# Fitting an antibody to an HD/PDEase helical surface

This site mixes oily side chains with charged and polar ones, so a binder must cover the former without stranding the latter away from water or hydrogen-bond partners. The target is an HD/PDEase domain-containing protein from Oceanospirillum, and the binder is an antibody Fv. All structures and binding outcomes here are computed; none is measured.

Target: MSEADLMQHPLVQQAREFAADAHGRLEQVRRYTNQPYIVHPQAVAERVAMVLADPVVLAAAWLHDVVEDTDIELAEIEALFGAEVALLVGQLTVAQHPPHLSRDERKHLDRKRLKQAETEAKTIKLADIIDNTHTIAERDPEFAALYLPEKKSMLEVLTEGDAQLYALAEQIINDGLALLDLDEID

Starting binder: VH: QVQLQETGGGLVQPGGSMKISCVTSGFDFSLSAFSWVRQSPGKGLEWVAEIKNILGIVTTYYAPSVKGRFTVSRDDSQNMVYLQMNNLRAEDTGIYYCAQSFLGLPVLNYWGQGTTVTVSS VL: DIVLTQTPLTLPVSPGQRATISCRASQSVLKALLLYLNWYQQKPGQPPKLLVHAARILASGVPARFSGSGSGTDFTLTIHPVEPEDFATYYCQQTVKTPYTFGGGTKLEIK

Folding the sequences together gives this model.
């Protein structure tokens, strides 16, 4: 199945339309560019499609932020898209934490949970990191100083994901950190 | 099954006009960007134009060699891409390919078989 | 315009050997930490076919004997081992800045 045929698969098209509606109802926008948020799940799905020909995984890529960012529950994802898609989306959705935990404690628990995720969820997460991270050092260096070390730590639990996407994510994070060091010397 | 098929090529005199078409199937047209790329024995591959539709906003780009003379357009209801070529020159002669890419990944995934445009007196 | 210079123009190799094709860009093709450099294969009478995107990532279905590498302005496509079906012309393309220019091509020929 070609990459374009995969994007036309009924499951993937249904996931795309659902994600567009869910994020669109919130008028959610992409930070820094103010584009409609759907451009992010699209970029993630397109990057996954270049390395993995699986309609379940692509549907999950389209939906990966729907439960986290909208009022949609995981049970609805399961009812509409099946248990396999719901498993992946669930593994990609940040869990609720006890209210007393620090940011570092929450991030640690999130990494620990993601470590146990399916290889396919890790592959989606690598594409997610690439799309979120490649501009951050340039566009927001102060936030990047917090964000990039956190994503570098997350890579430690994503080694079973797609090797090509892992290498690209690692390069982006390391090169982003290097840019911040050059700005520090300035 | 992904298909791109270019039509409308042929012989045209210098200074003339021609419109070529690309009919597509087997992928989501609305989620695709399209490029025209031409090839000639003396110049190899040359990117000519790109058309994108990002959430209803259509954006076009042109190579300097054709800007002002060529117009790329799309008809999303018919899954068609067009290239209107005006004031044609001998150096516009070549095989014209229609190629598909993702909106977020600027690569030419699928290519048609091409249609030949010959500009000769 | 970004000029891409491919070397060699013609590369004779025997099946089973390693082929190394160079692409040099007149300006960096790095933007926001991504490399906008693609490789295509073209056989006679056929359109080009995508092999590599983002300098290093093989398109789905491309055999592992192909690999892309490089950074900034200097890029390499490597084929090892060369198979009979690999004799073709190879093009690099940058997509960092319009016009999206191609290299002049490298013809891989049987030695």
């Amino acid at each position: 199945m070609s990459e374009a045929d995969l994007m036309q698969h009924p499951l993937v098209q249904q996931a795309r339309e659902f994600a567009a509606d869910a994020h669109g109802r919130l008028e959610q926008v992409r930070r820094y560019t103010n584009q409609p948020y759907i451009v992010h799940p699209q970029a993630v799905a397109e990057r996954v499609a270049m390395v993995l020909a699986d309609p379940v995984v692509l549907a999950a890529a389209w939906l990966h932020d729907v439960v986290e960012d909208t009022d949609i529950e995981l049970a609805e994802i399961e009812a509409l898209f099946g248990a396999e898609v719901a498993l992946l989306v669930g593994q990609l959705t940040v869990a609720q934490h006890p209210p007393h935990l620090s940011r570092d404690e929450r991030k640690h628990l999130d990494r620990k949970r993601l470590k146990q995720a399916e290889t396919e969820a890790k592959t989606i997460k690598l594409a997610d990191i690439i799309d979120n991270t490649h501009t951050i050092a340039e566009r927001d260096p102060e936030f990047a100083a917090l964000y990039l070390p956190e994503k570098k730590s997350m890579l430690e639990v994503l080694t079973e994901g797609d090797a090509q996407l892992y290498a690209l994510a690692e390069q982006i994070i390391n090169d982003g950190l290097a840019l911040l060091d050059l700005d520090e010397i300035d | 099954q992904v298909q791109l098929q270019e039509t409308g090529g042929g012989l045209v005199q210098p200074g003339g006009s021609m419109k070529i078409s690309c009919v597509t199937s087997g992928f989501d047209f609305s989620l695709s960007a399209f490029s025209w790329v031409r090839q000639s024995p003396g110049k190899g591959l040359e990117w000519v134009a790109e058309i994108k539709n990002i959430l209803g906003i259509v954006t076009t780009y042109y190579a300097p060699s054709v800007k002002g003379r060529f117009t790329v357009s799309r008809d999303d209801s018919q899954n068609m891409v067009y290239l209107q070529m005006n004031n044609l020159r001998a150096e516009d002669t070549g095989i014209y390919y229609c190629a598909q890419s993702f909106l977020g990944l600027p690569v030419l995934n699928y290519w048609g078989q091409g249609t030949t445009v010959t500009v000769s007196s | 315009d970004i000029v891409l210079t491919q070397t060699p123009l013609t590369l004779p190799v025997s099946p089973g050997q390693r082929a190394t094709i160079s692409c040099r860009a007149s300006q960096s093709v790095l933007k926001a930490l991504l490399l906008y450099l693609n490789w295509y294969q073209q056989k006679p009478g056929q359109p080009p076919k995508l092999l590599v995107h983002a300098a290093r990532i093989l398109a789905s279905g491309v055999p592992a004997r192909f690999s892309g590498s490089g950074s900034g302005t200097d890029f390499t496509l490597t084929i090892h081992p060369v198979e009979p079906e690999d004799f073709a012309t190879y093009y690099c393309q940058q997509t960092v800045k319009t016009p999206y220019t191609f290299g002049g091509g490298t013809k891989l020929e049987i030695k």

Numbering is sequential along each chain. Binder residues are marked VH or VL, and unmarked residues are the target's. Each mutant is compared with the parent sequence, the best design so far.

## CDR-L1 and the base of CDR-H3

Suppose VH p.Tyr110Phe, VL p.Ala32Pro and VL p.Leu33Arg are introduced. What happens to binding? VH Tyr110 contacts Ser2, Glu3 and Ala4; VL Ala32 meets His134 and Thr135; VL Leu33 lies against Ile172 and Asp175.

Prediction: It probably weakens greatly. No reliable complex emerges, so contacts cannot show which mutation is responsible.

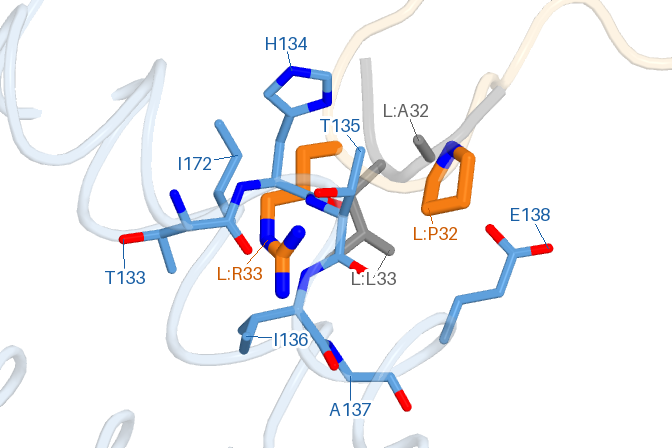
VL p.Leu33Arg and p.Ala32Pro are overlaid on the parent pose near His134, Thr135 and Ile172, with old side chains gray, new ones orange and target residues blue. Only one of the repeated predictions is pictured each time, with dashes for its possible hydrogen bonds; the discussion ignores those that don't recur across predictions.

What verdict describes the effect of VH p.Tyr110Phe with VL p.Leu34Ala and VL p.Leu58Tyr? VH Tyr110 meets the target's N-terminus, VL Leu34 touches His134, Leu168 and Ile172, and VL Leu58 has a backbone hydrogen bond with Gln164.

Prediction: Decline, and a steep one, with no dependable pose. Alanine may leave a gap, but its effect is not isolated.

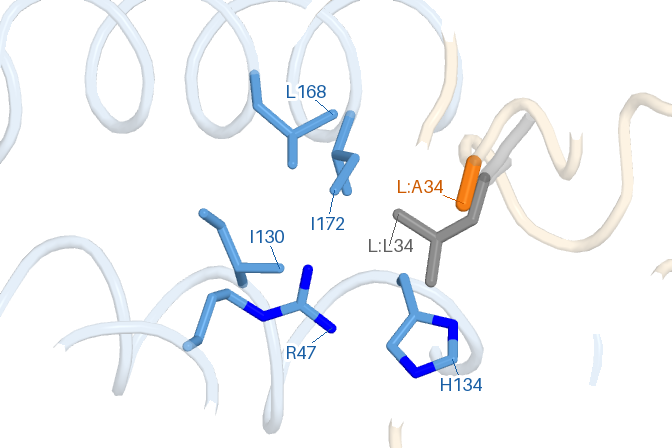
VL p.Leu34Ala is overlaid on the parent pose near His134, Leu168 and Ile172.

## CDR-H1 and the tip of CDR-H3

Is the binder improved by VH p.Leu31Gly, which removes a side chain resting on Arg16 and Trp62?

Prediction: It appears so, and this mutant becomes the parent sequence. Glycine only grazes Arg16, while VH Leu103 gains packing against Gln42 and VH Leu105 a backbone hydrogen bond with Glu46. Less bulk may let CDR-H3 settle closer.

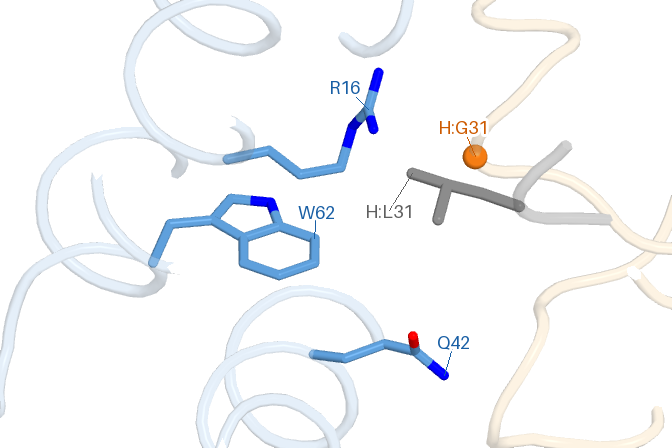
VH p.Leu31Gly is shown with Arg16, Gln42 and Trp62.

Would VH p.Gly104Thr hurt the binder's grip? This glycine's backbone hydrogen-bonds to Glu46.

Prediction: No, it should improve it, and the mutation is carried forward. Threonine keeps that bond, adds another to Glu46, and nestles against Gln42, Ala43 and Glu46. A side chain here plausibly fills space and steadies the loop.

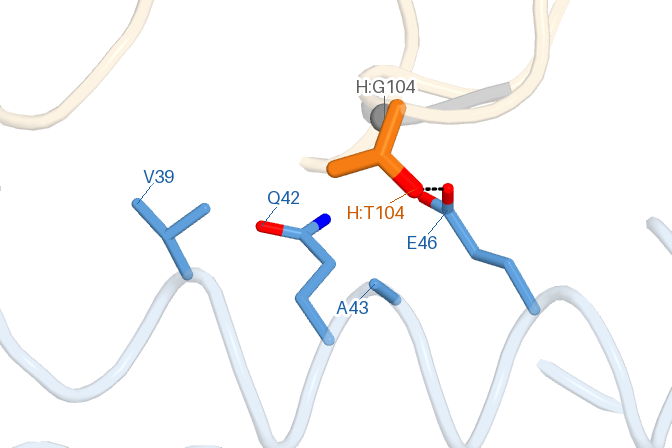
VH p.Gly104Thr is shown with Gln42, Ala43 and Glu46.

## The loops facing Arg16 and Ile172

Should I expect VH p.Phe27Trp, VL p.Leu33Ile and VL p.Arg56Val to boost binding? VH Phe27 has a backbone bond with Gln8. Both VL residues hydrogen-bond to Gln171, and the leucine covers Ile172 and Asp175.

Prediction: No, expect a decline. Tryptophan gains packing against Ala4 and Gln8, and isoleucine reaches Leu179, but valine only skims Gln164. Losing the Gln171 bonds may outweigh the gains.

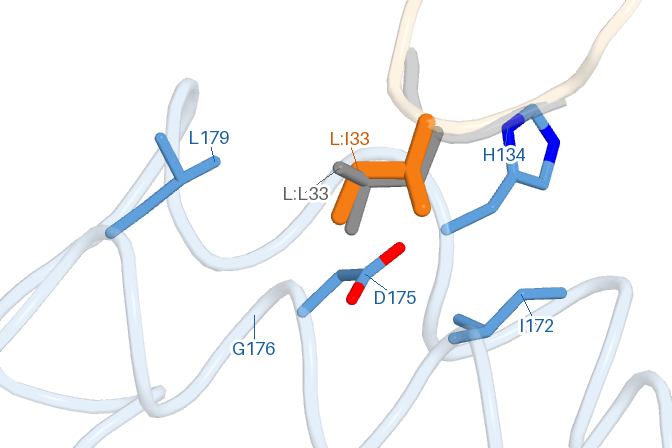
VL p.Leu33Ile is shown with Ile172, Asp175 and Leu179.

Does VH p.Asp28Ser lose or gain affinity? The aspartate touches Met7 and forms a salt bridge with Arg16.

Prediction: Neither, so the parent sequence stays. Serine hydrogen-bonds to Arg16, which may compensate for the lost charge pair.

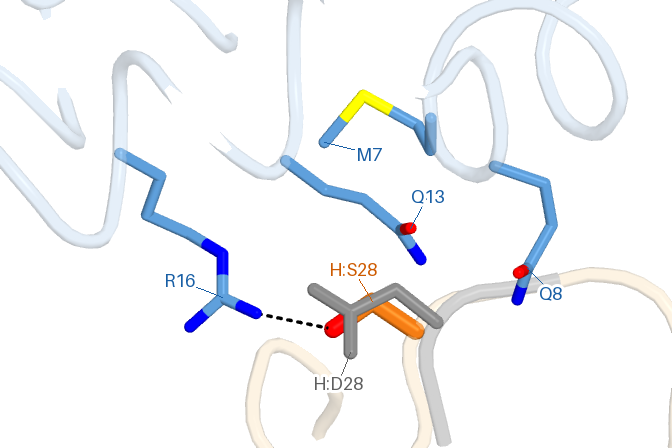
VH p.Asp28Ser is shown with Met7 and Arg16.

Suppose VL p.Leu33Ser alone replaces the leucine on Ile172 and Asp175. What happens to binding?

Prediction: It probably weakens sharply. The mutant finds no convincing placement, suggesting that small, polar serine cannot replace leucine's packing against this helix.

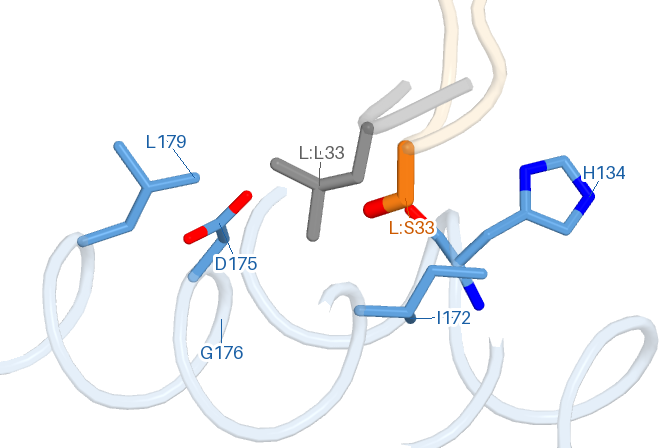
VL p.Leu33Ser is overlaid on the parent pose near Ile172 and Asp175.

What follows from VH p.Asp28Gln, p.Gln100Ile and p.Phe102Ile? VH Asp28 pairs with Arg16, VH Gln100 has no lasting target contact, and VH Phe102 spans Met7, Glu46 and Met50.

Prediction: Decline, by a large margin. The new glutamine contacts Gln8, Gln13 and Arg16 without a salt bridge, VH Ile100 brushes Ala4, and VH Ile102 misses Met7. Neighbouring CDR-H3 contacts with Gln42 and Glu46 also thin out, so the combination may unseat that loop.

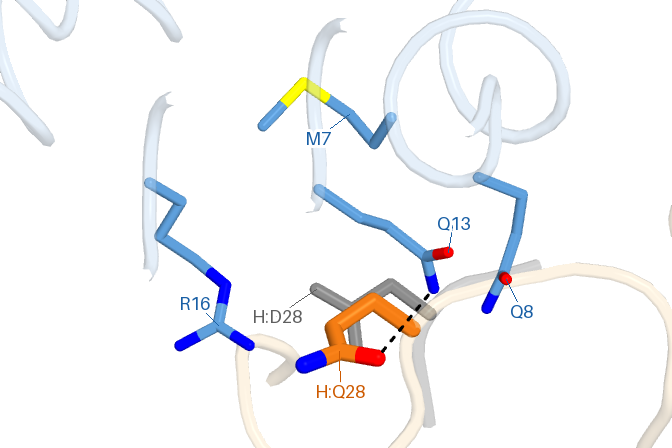
VH p.Asp28Gln is shown with Gln8, Gln13 and Arg16.

Is the binder improved by VH p.Asp28Ala, VL p.Ala32Gly and VL p.Leu33Gly? The original residues' partners include Arg16, His134 and Ile172, respectively.

Prediction: It appears not; binding worsens greatly. The glycines retain backbone bonds with His134 and Gln171 but lose their packing, and alanine gives up the salt bridge. Backbone bonds alone seem insufficient, and adjacent glycines may loosen CDR-L1.

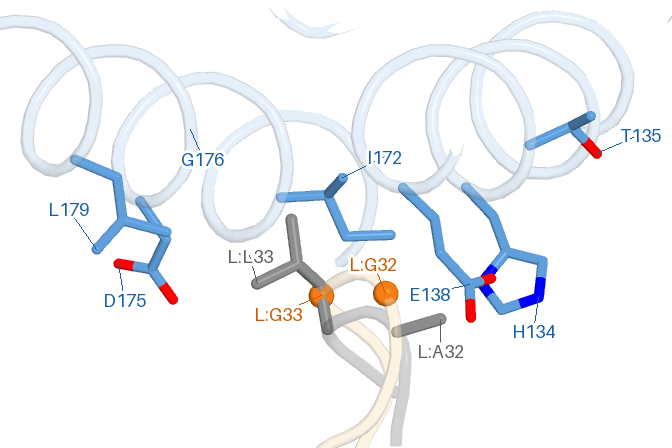
VL p.Leu33Gly and p.Ala32Gly are shown with His134, Ile172 and Asp175.

## The VH rim

Would VH p.Leu55Met hurt the grip where this CDR-H2 leucine meets Pro36 and Ile38?

Prediction: No, binding should hold steady, and the parent sequence stays. Methionine covers the same residues, probably as an equivalent oily contact.

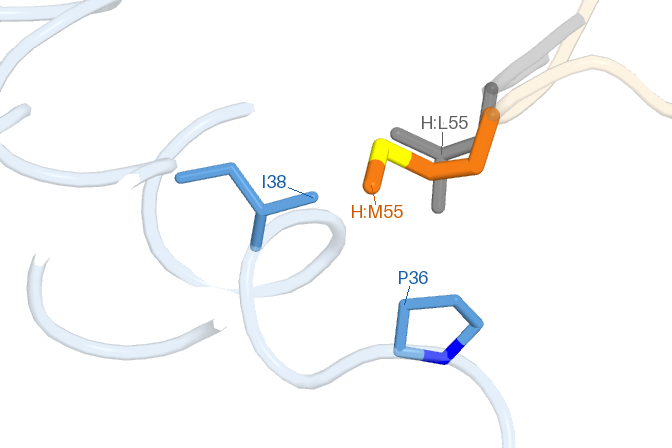
VH p.Leu55Met is shown with Pro36 and Ile38.

Should I expect a boost from VH p.Gly26Ala, p.Gly31Leu and p.Tyr110Phe? In the parent sequence, VH Gly26 only grazes Asp5 and Gln8, VH Gly31 brushes Gln42, and VH Tyr110 skims Ala4.

Prediction: Yes, a boost is likely, and all three are carried forward. Alanine makes a backbone bond with Gln8, leucine leans on Arg16 and Gln42, and phenylalanine rests on Ala4. Firmer contacts may explain the gain, although VH Asp28 now approaches the like-charged Glu17. No single mutation earns the credit, least of all the restored leucine, whose earlier removal is predicted to help.

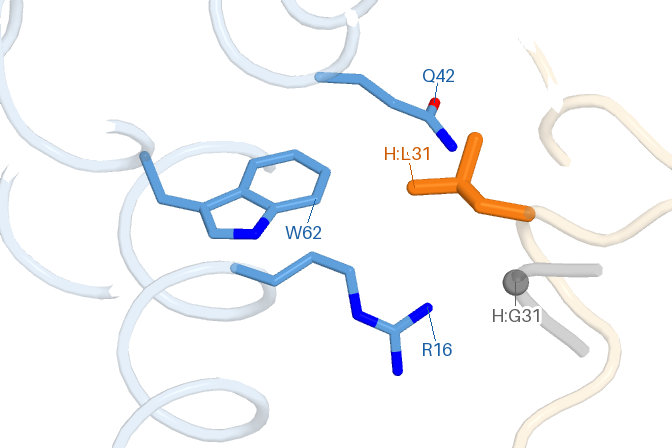
VH p.Gly31Leu is shown with Arg16, Gln42 and Trp62.

## Around Glu46, Met50 and His134

Does VL p.Leu34His lose or gain affinity? The leucine sits among His134, Leu168 and Ile172.

Prediction: It loses a great deal, and no trustworthy pose remains. A rigid, polar ring may fit this space poorly.

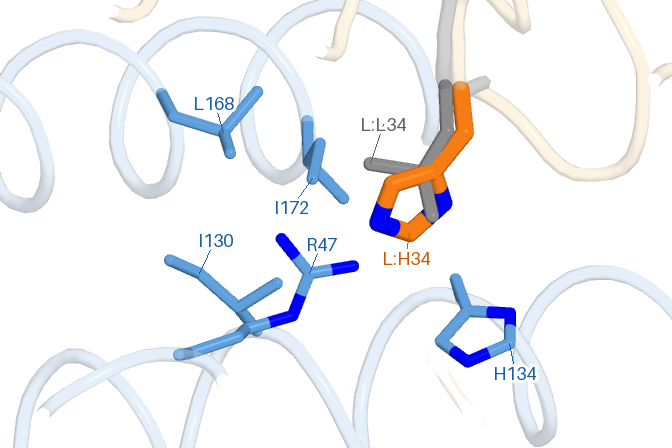
VL p.Leu34His is overlaid on the parent pose near His134, Leu168 and Ile172.

Suppose VL p.His53Phe changes the framework residue lying against Met50. What happens?

Prediction: Probably little change in binding, and the mutation is not kept. Phenylalanine also contacts Met50, suggesting that either ring serves.

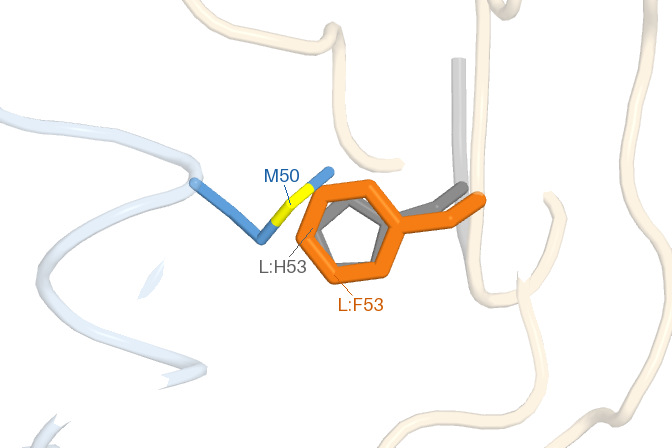
VL p.His53Phe is shown with Met50.

What word sums up VH p.Val107Gly, at a residue that scarcely reaches Met50?

Prediction: Decline, a severe one. Glycine makes no persistent target contact, and VH Leu105 loses its backbone bond with Glu46, though VH Asn109 gains a bond to Glu3. Valine may matter by supporting the shape of CDR-H3.

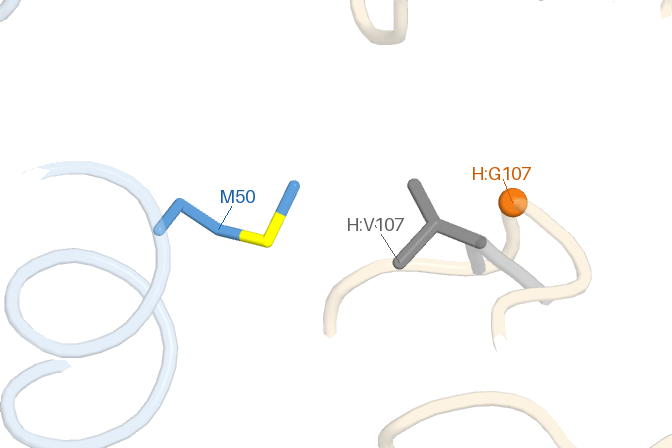
VH p.Val107Gly is shown with Met50.

Is the binder improved by VH p.Thr104Glu? The threonine touches Gln42 and Ala43 and hydrogen-bonds to Glu46.

Prediction: It appears not; binding is about the same, and threonine stays. Glutamate keeps the Ala43 packing and the backbone bond with Glu46, so threonine's hydroxyl seems dispensable.

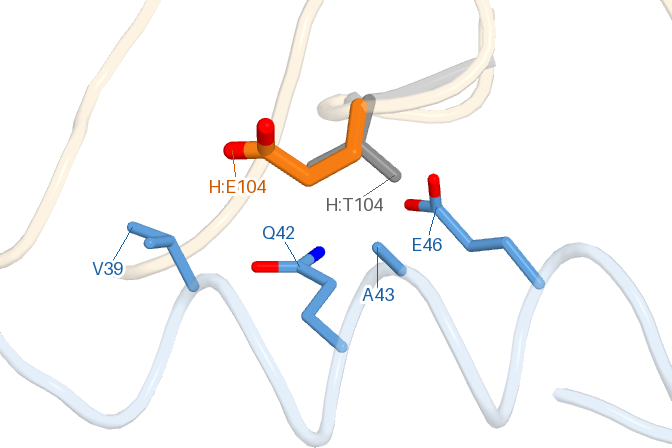
VH p.Thr104Glu is shown with Gln42, Ala43 and Glu46.

Would VL p.Leu34Glu hurt the grip where leucine meets His134, Leu168 and Ile172?

Prediction: No, binding should hold steady; leucine is retained. Glutamate forms a salt bridge with Arg47, hydrogen-bonds to His134 and still touches Ile172. These contacts may offset both reduced packing and the loss of the VH Asp28 salt bridge.

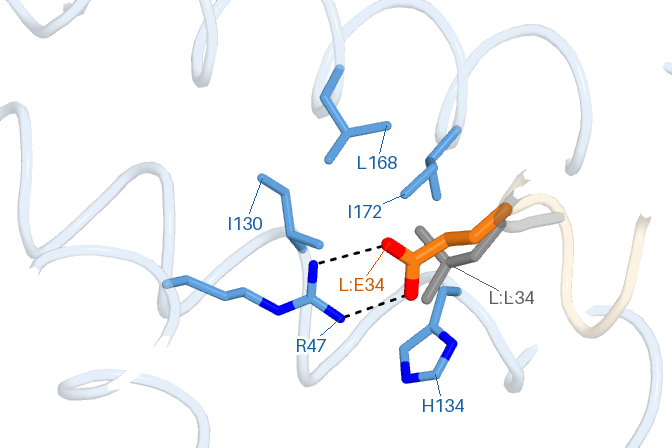
VL p.Leu34Glu is shown with Arg47, His134 and Ile172.

## The whole interface

The best design carries VH p.Gly26Ala, p.Gly104Thr and p.Tyr110Phe, with VH Leu31 restored. It is predicted to bind far better than the start.

Final binder: VH: QVQLQETGGGLVQPGGSMKISCVTSAFDFSLSAFSWVRQSPGKGLEWVAEIKNILGIVTTYYAPSVKGRFTVSRDDSQNMVYLQMNNLRAEDTGIYYCAQSFLTLPVLNFWGQGTTVTVSS VL: DIVLTQTPLTLPVSPGQRATISCRASQSVLKALLLYLNWYQQKPGQPPKLLVHAARILASGVPARFSGSGSGTDFTLTIHPVEPEDFATYYCQQTVKTPYTFGGGTKLEIK

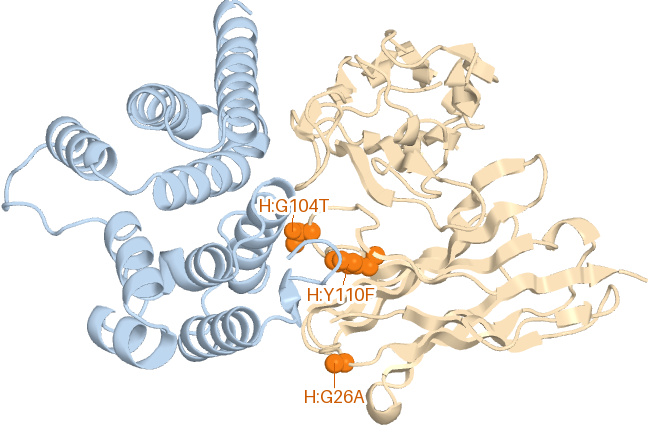
The final complex shows the target in pale blue, the binder in pale orange and side chains that differ from the start as orange spheres.

The predictions favor a well-supported CDR-H3, with VH Phe102 against Met7 and Met50, backbone bonds from VH 103–105 to Glu46, a side chain at VH 104 reaching Ala43, and VH Val107 retained. In CDR-L1 they favor VL Leu33 against Ile172 and, at VL 34, either leucine or a glutamate that pairs with Arg47. Small VH Ala26 and hydrophobic VH Leu31 and VH Phe110 are favored as a set.

There is latitude for aspartate or serine at VH 28, leucine or methionine at VH 55, and histidine or phenylalanine at VL 53. The predictions argue most clearly against serine at VL 33, histidine at VL 34 and glycine at VH 107.